Interviewer: What is the target, and where does the binder sit?

Designer: It is a cupin domain-containing protein. An 87-residue helical minibinder lies across a patch of its strands and loops. All structures and binding outcomes here are computed predictions, not experimental measurements.

Interviewer: The target sequence is: MSNTTPISFQELPSRQTVPGMTGRFIHGEQHTLAYWEAEAGTVLPVHQHPHEQMTYVLSGTLEMELNGVKHTLQAHDVVVIPPHTPHGGYAVTACRLIDSFAPVREDYK

The starting binder is: GLRDYLTEEERRELERKFRKFFAVFQRYVAAKAAGRPEEAARLLKEVNERFAEYVEVVQRVLAGLDEEARRAVYRLLRERYGGFQVF

In silico complex, binder last:
Amino acid sequence: MSNTTPISFQELPSRQTVPGMTGRFIHGEQHTLAYWEAEAGTVLPVHQHPHEQMTYVLSGTLEMELNGVKHTLQAHDVVVIPPHTPHGGYAVTACRLIDSFAPVREDYK
Amino acid sequence: GLRDYLTEEERRELERKFRKFFAVFQRYVAAKAAGRPEEAARLLKEVNERFAEYVEVVQRVLAGLDEEARRAVYRLLRERYGGFQVF
Repeated sequence: MSNTTPISFQELPSRQTVPGMTGRFIHGEQHTLAYWEAEAGTVLPVHQHPHEQMTYVLSGTLEMELNGVKHTLQAHDVVVIPPHTPHGGYAVTACRLIDSFAPVREDYK
Repeated sequence: GLRDYLTEEERRELERKFRKFFAVFQRYVAAKAAGRPEEAARLLKEVNERFAEYVEVVQRVLAGLDEEARRAVYRLLRERYGGFQVF
């Protein structure tokens, strides 16, 4: 039986990413889960990566550009971002977000 | 290091863009710490613009590299420029 002790995201180190945004990360063998806090006005420049990503908005309003098309996401909205898909964002309000990535984001470790 | 992957001109442009961004970012952090929210909001707009200019250069220099080289350059930029990176 695997020994897995629950941990809180609040116990994980906070890391600066884009200006106005911090992340906390936990890695399994096949997935990475990221908890993000973004201040209102934070811009996530458009980028892409080989990982499939799912973005879940815990709170706030996030404008997301996905493949050049803009969407407004509210609390409890979720989106699937396929591998190699350009995406970016703008925090209309302060936001709390969960991203999942598969495979593991080695670059976050 | 970066010279294994990028030209001198590319490295100078990255440094210049990052320095412009980081100078404004430091002012933004100071304004927040001093409790000046209107100033911080104005500075955040400028911070976003300078960061986007830096990111544009990063994306341009990476576009010419294979996947292994892109990973290496991302790691080097993270180490050199304080962890700021595009997701």

What does the binder mutation F51L do?

Designer: Binder F51, in helix 2, rests against target V18, P19 and P45. With leucine, computed binding is about unchanged, so the starting design remains the incumbent, our best so far. Leucine loses target P19 but keeps the other two, which apparently suffices.

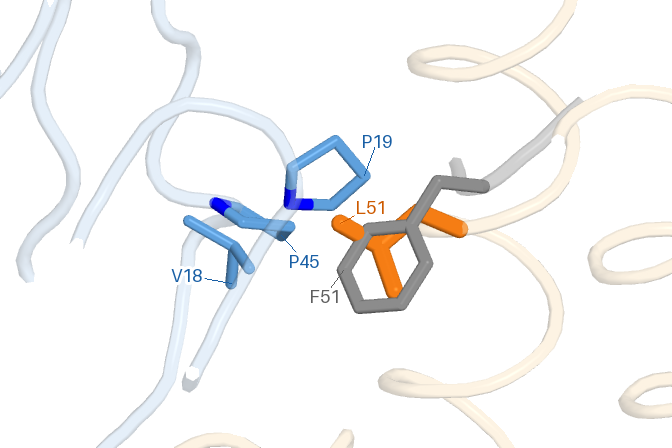
F51L beside target V18, P19 and P45, with the old side chain gray, the new one orange and target residues blue. Each close-up shows one of several predicted models, with close polar atoms joined by dashes; some don't hold up in repeat predictions, and the text doesn't count them.

Interviewer: And F51T/Q59S?

Designer: This also changes helix 2's Q59, which grazes target V46 and H47. The variant ranks worse and has no reliable placement. Threonine may be too small and polar for a patch that accepts leucine, though Q59S could contribute.

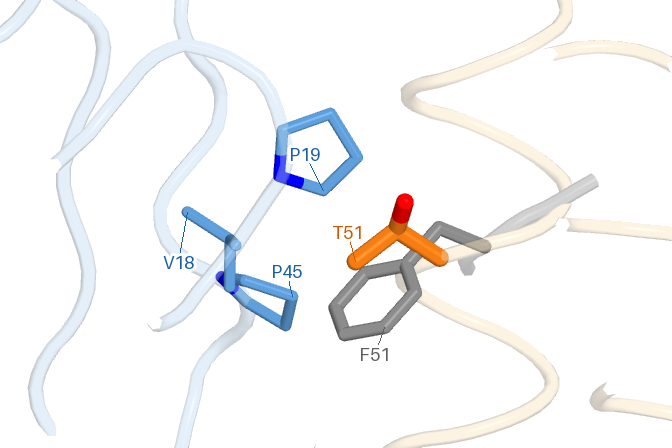
F51T with target V18, P19 and P45.

Interviewer: What about R78G/F84M?

Designer: Binder R78, in helix 3, sits near the similarly charged target R15, while F84, in the tail loop, contacts target Q16. Predicted affinity decreases, and the binding geometry is uncertain. Glycine may loosen the helix, or the aromatic ring may be missed.

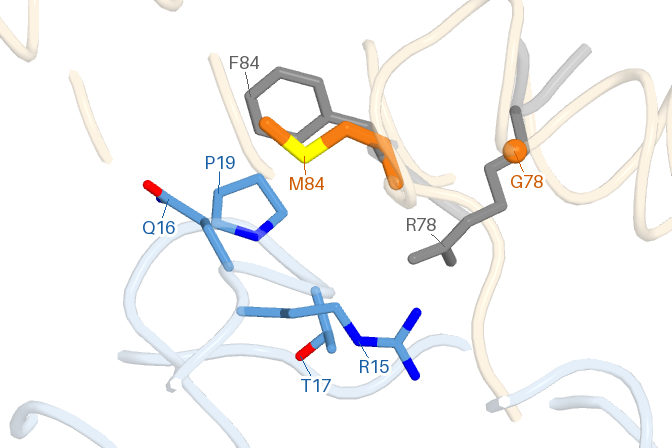
R78G/F84M near target R15, Q16 and P19.

Interviewer: How does Y28E/N48Y/F87T fare?

Designer: Binder Y28, in helix 1, hydrogen-bonds to target E39. Helix 2's N48 bonds to the target's G41 backbone and touches its V43. The terminal F87 nestles among target residues including V18, M21 and W36. The predicted effect is negative, with no dependable pose. Charge repulsion, crowding and lost hydrophobic contact are all possible causes.

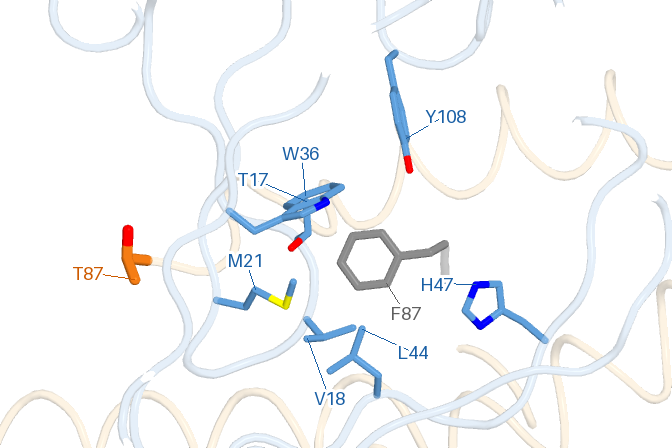
F87T, overlaid on the earlier pose, among target V18, M21, W36 and H47.

Interviewer: And A30E/R42Y/V61I?

Designer: These positions in helices 1 and 2 have no lasting contact with the target. Computed binding goes down and the placement becomes uncertain, which the contacts don't explain.

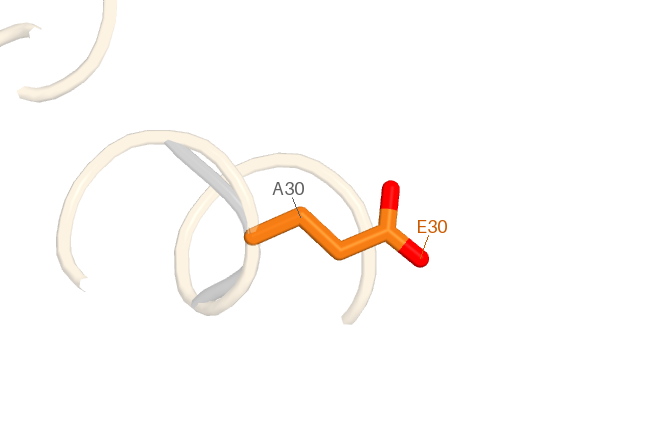
A30E, overlaid on the earlier pose, with no target residue close enough to draw.

Interviewer: What happens with L44R/F87P?

Designer: Binder L44, in helix 2, leans on target G41, and F87 occupies the hydrophobic patch around target W36. Predicted affinity increases greatly, making this the incumbent. R44 forms a salt bridge with target E39 and hydrogen-bonds to the target's T42 and P19 backbone. P87 touches target W36 and L44 and keeps a backbone bond to target H47, while binder Q85 gains backbone pairing with target T17. Arginine plausibly suits its acidic neighbor and proline may steady the tail, but neither is tested alone.

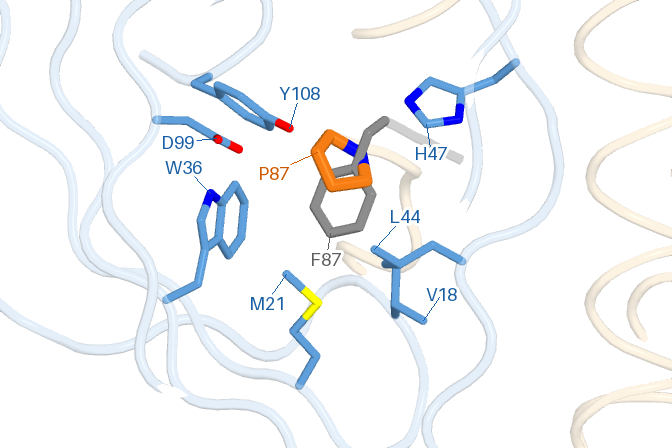
F87P with target W36, L44 and H47.

Interviewer: From there, what does R44P/V86S/P87R do?

Designer: It replaces both new residues, plus tail residue V86, which contacts target P45, H47 and Y108. The variant ranks far worse, with no trustworthy pose. Proline cannot make the salt bridge and may distort helix 2, while polar tail residues probably suit the hydrophobic patch poorly.

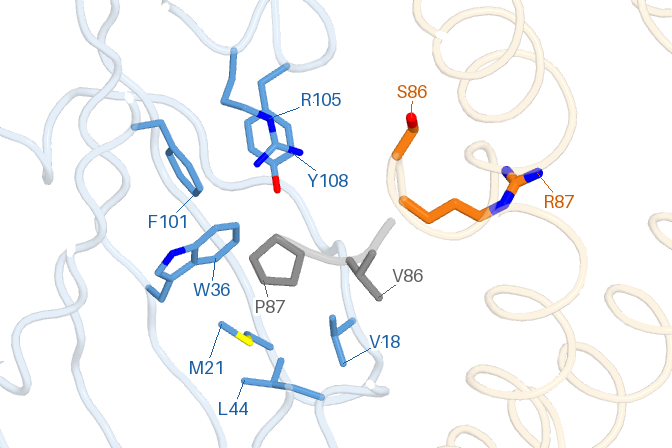
V86S/P87R, overlaid on the earlier pose, near target W36, R105 and Y108.

Interviewer: And R78W/Q85L/P87L?

Designer: Binder R78 now touches target R15 and bonds to the target's K109 backbone. Q85 contacts target T17, D107 and Y108, and P87 meets target W36. Computed binding goes down sharply, and no clear arrangement emerges. Lost polar bonds or a looser tail could be responsible.

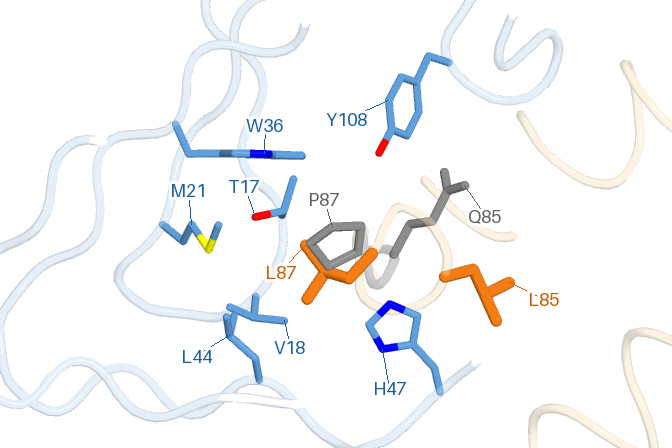
Q85L/P87L with target T17, W36 and Y108.

Interviewer: What about Q85M alone?

Designer: Binder Q85 pairs with the target's T17 backbone, hydrogen-bonds to its D107 and lies against its Y108. The predicted effect is negative. Methionine keeps all but the D107 bond, a loss that may matter in this setting.

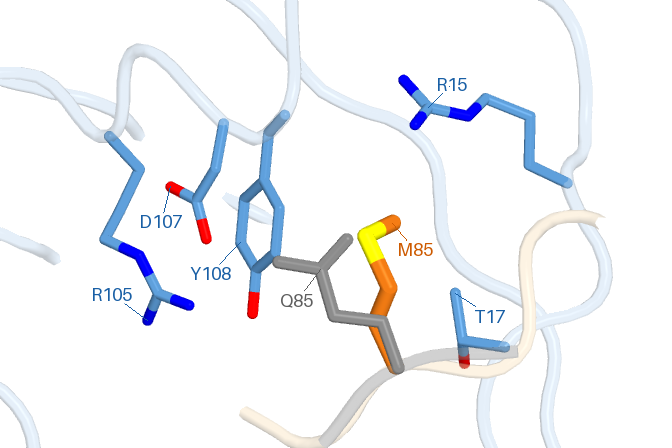
Q85M beside target T17, D107 and Y108.

Interviewer: How about R44L/V86L/P87I?

Designer: Binder R44 bridges to target E39, while V86 and P87 cover target P45, H47 and W36. Predicted affinity decreases steeply. The binder's L44 makes no stable contact, L86 only brushes target D107 and Y108, and I87 shifts to target V18 and H47. Hydrophobic bulk seems a poor substitute for charge and shape.

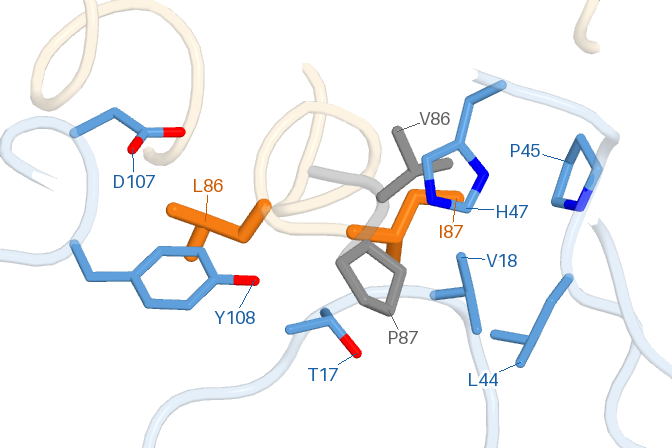
V86L/P87I near target V18, H47, D107 and Y108.

Interviewer: And V47I/N48I/Y74K?

Designer: Helix 2's V47 touches target P19, N48 bonds to target G41, and helix 3's Y74 rests on target D107. This ranks far worse. I47 keeps its contact and K74 gains a salt bridge to target D107, but also approaches the positive target R105. I48 loses the G41 bond. That loss and the repulsion may outweigh the bridge.

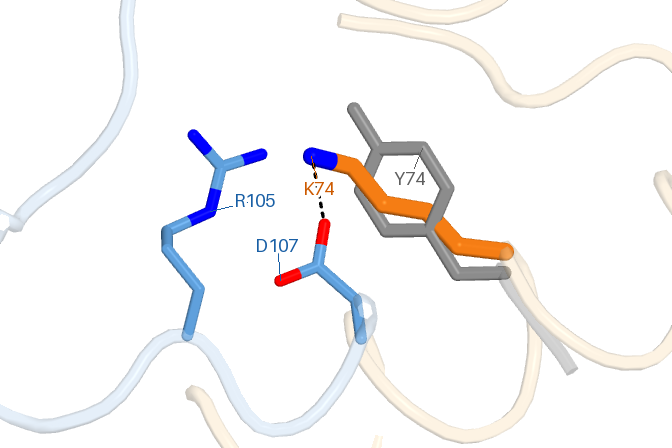
Y74K with target R105 and D107.

Interviewer: What does E49A do?

Designer: Binder E49, in helix 2, has no persistent target partner. Computed binding stays about level, and the incumbent stands. Alanine finds no partner either, which probably explains it.

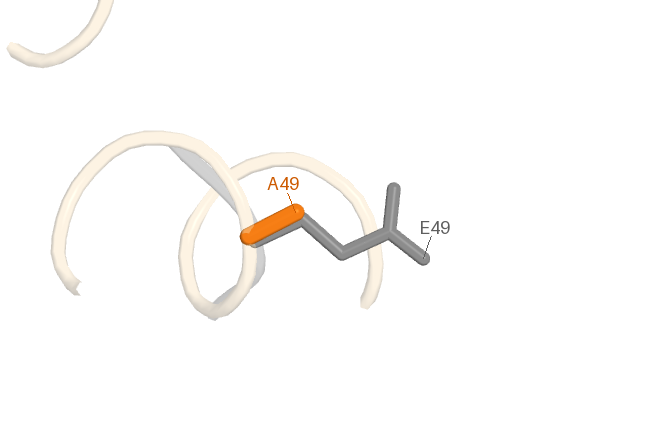
E49A, with no target residue close enough to draw.

Interviewer: And N48Q?

Designer: Binder N48 bonds to the target's G41 backbone and touches its V43. Predicted affinity decreases. Glutamine preserves both contacts, but binder Y28 loses target E39 and binder R71 loses target E106, despite gains elsewhere. The longer side chain may nudge the binder's seating.

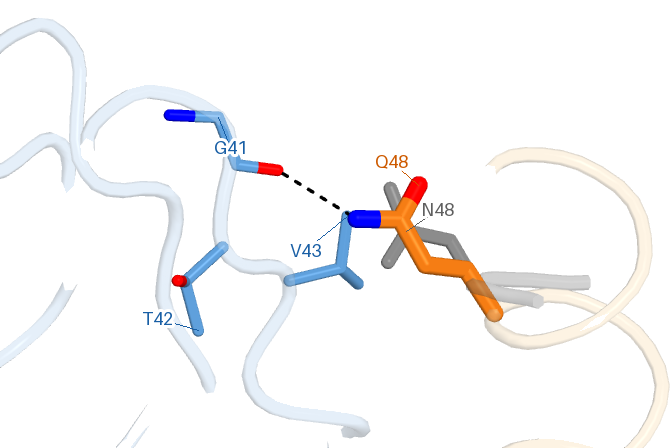
N48Q beside target G41, T42 and V43.

Interviewer: What about R71D/Q85M?

Designer: Helix 3's R71 lies against target E106, and Q85 bonds to target D107. Computed binding goes down. D71 sits near the likewise negative D107, and methionine again lacks the bond to it. Since Q85M alone also ranks worse, R71D's share is unclear.

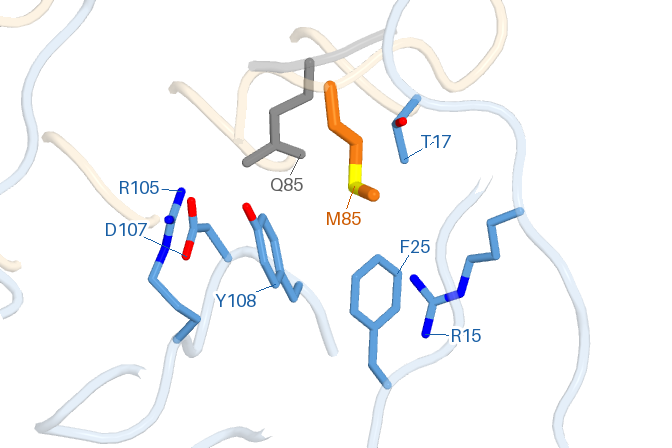
Q85M with target T17, D107 and Y108.

Interviewer: How does F25Y/N48Q/Q85M fare?

Designer: Helix 1's F25 contacts target Q16 and P19, while N48 and Q85 bond to target G41 and D107 respectively. The variant ranks far better and becomes the incumbent. Y25 only skims its partners, binder Q48 keeps the G41 bond, and M85 pairs its backbone with both target T17 and V18. Binder R70 gains target H49 and P50, although Y28 and K32 release target E39. N48Q and Q85M each rank worse alone, so the mutations may cooperate to reseat the binder. F25Y is never isolated and cannot take sole credit.

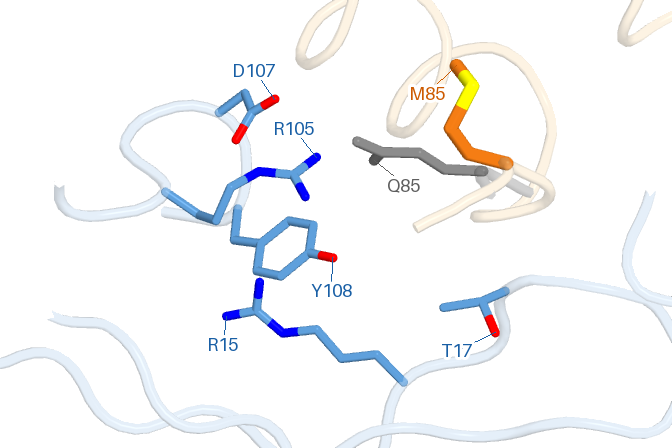
Q85M near target R15, T17 and Y108.

Interviewer: And F51L/R75Q?

Designer: Binder F51 covers target V18, P19 and P45, and helix 3's R75 bonds to the backbone of target E106 and K109. The predicted effect is strongly negative. Leucine again loses P19, Q75 scarcely reaches E106, and binder R70 leaves target H49 and P50. The earlier tolerance of F51L points toward R75Q, though the background differs.

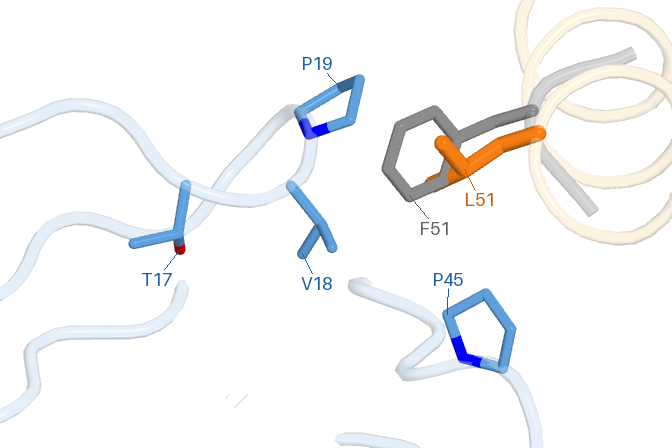
F51L with target V18, P19 and P45.

Interviewer: What does R71D do alone?

Designer: Binder R71 now touches target E106 and D107. Computed binding goes up, and this becomes the incumbent. D71 lies against target D107 despite their like charges, so the contacts don't explain the gain. Aspartate might help organize the binder's nearby R70 and R75.

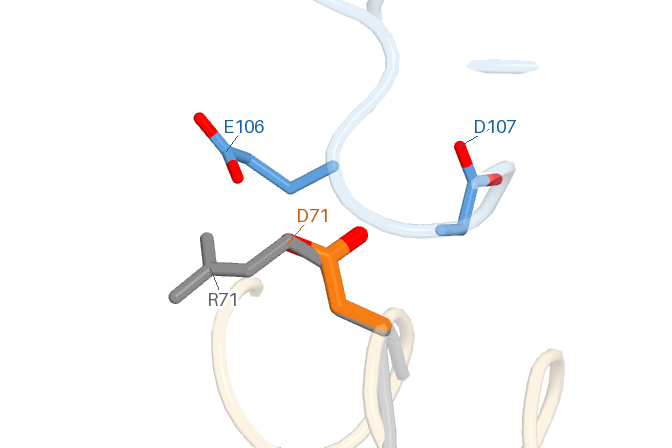
R71D beside target E106 and D107.

Interviewer: And M85F/V86S?

Designer: Binder M85 pairs with target T17 and V18, and V86 touches target H47. Predicted affinity decreases greatly. F85 only grazes T17, and S86 makes just a glancing contact with target R105. Together, a bulky ring and a small polar residue seem to unseat the tail.

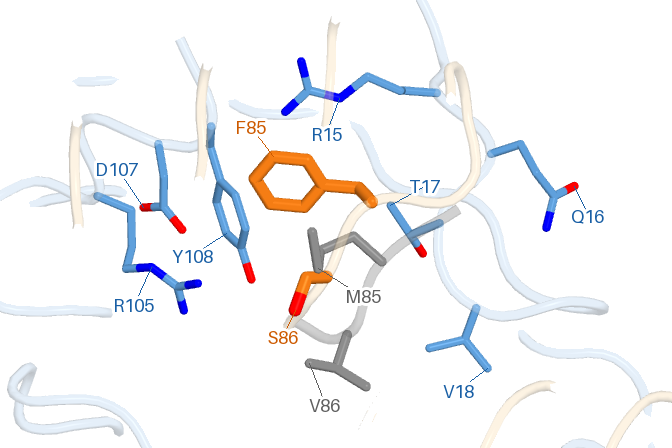
M85F/V86S near target T17, V18 and R105.

Interviewer: Which design is best overall?

Designer: The one carrying F25Y/L44R/N48Q/R71D/Q85M/F87P, which ranks far better than the start and has a confidently predicted interface.

Its sequence is: GLRDYLTEEERRELERKFRKFFAVYQRYVAAKAAGRPEEAARLRKEVQERFAEYVEVVQRVLAGLDEEARDAVYRLLRERYGGFMVP

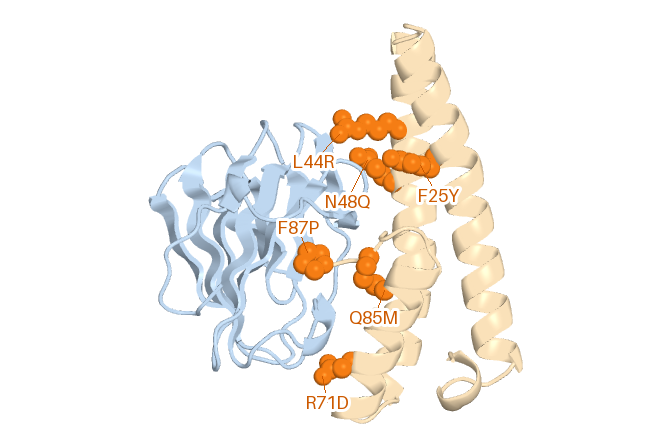
The final complex, with the target pale blue, the binder pale orange and changed side chains as orange spheres.

Interviewer: What does this target want from a binder?

Designer: The predictions favor hydrophobic binder residues F21, V47, F51 and V55 over the target's V18, P19 and P45 patch. Beside it, they favor arginine at binder position 44 for target E39, and an amide at 48 for the target's G41 backbone. Helix 3 supplies Y74 and arginines 70, 75 and 78 to the target stretch from E106 to K109. In the tail, M85 pairs with the target strand, V86 meets target H47, and a compact P87 rests on target W36.

Combinations that remove those arginines, strip the hydrogen bond at 48, or put polar or bulkier residues at 86 and 87 rank worse. Context matters too: the gain with binder Q48 and M85 appears only when they are combined alongside Y25, and the gain from D71 is seen only on that background.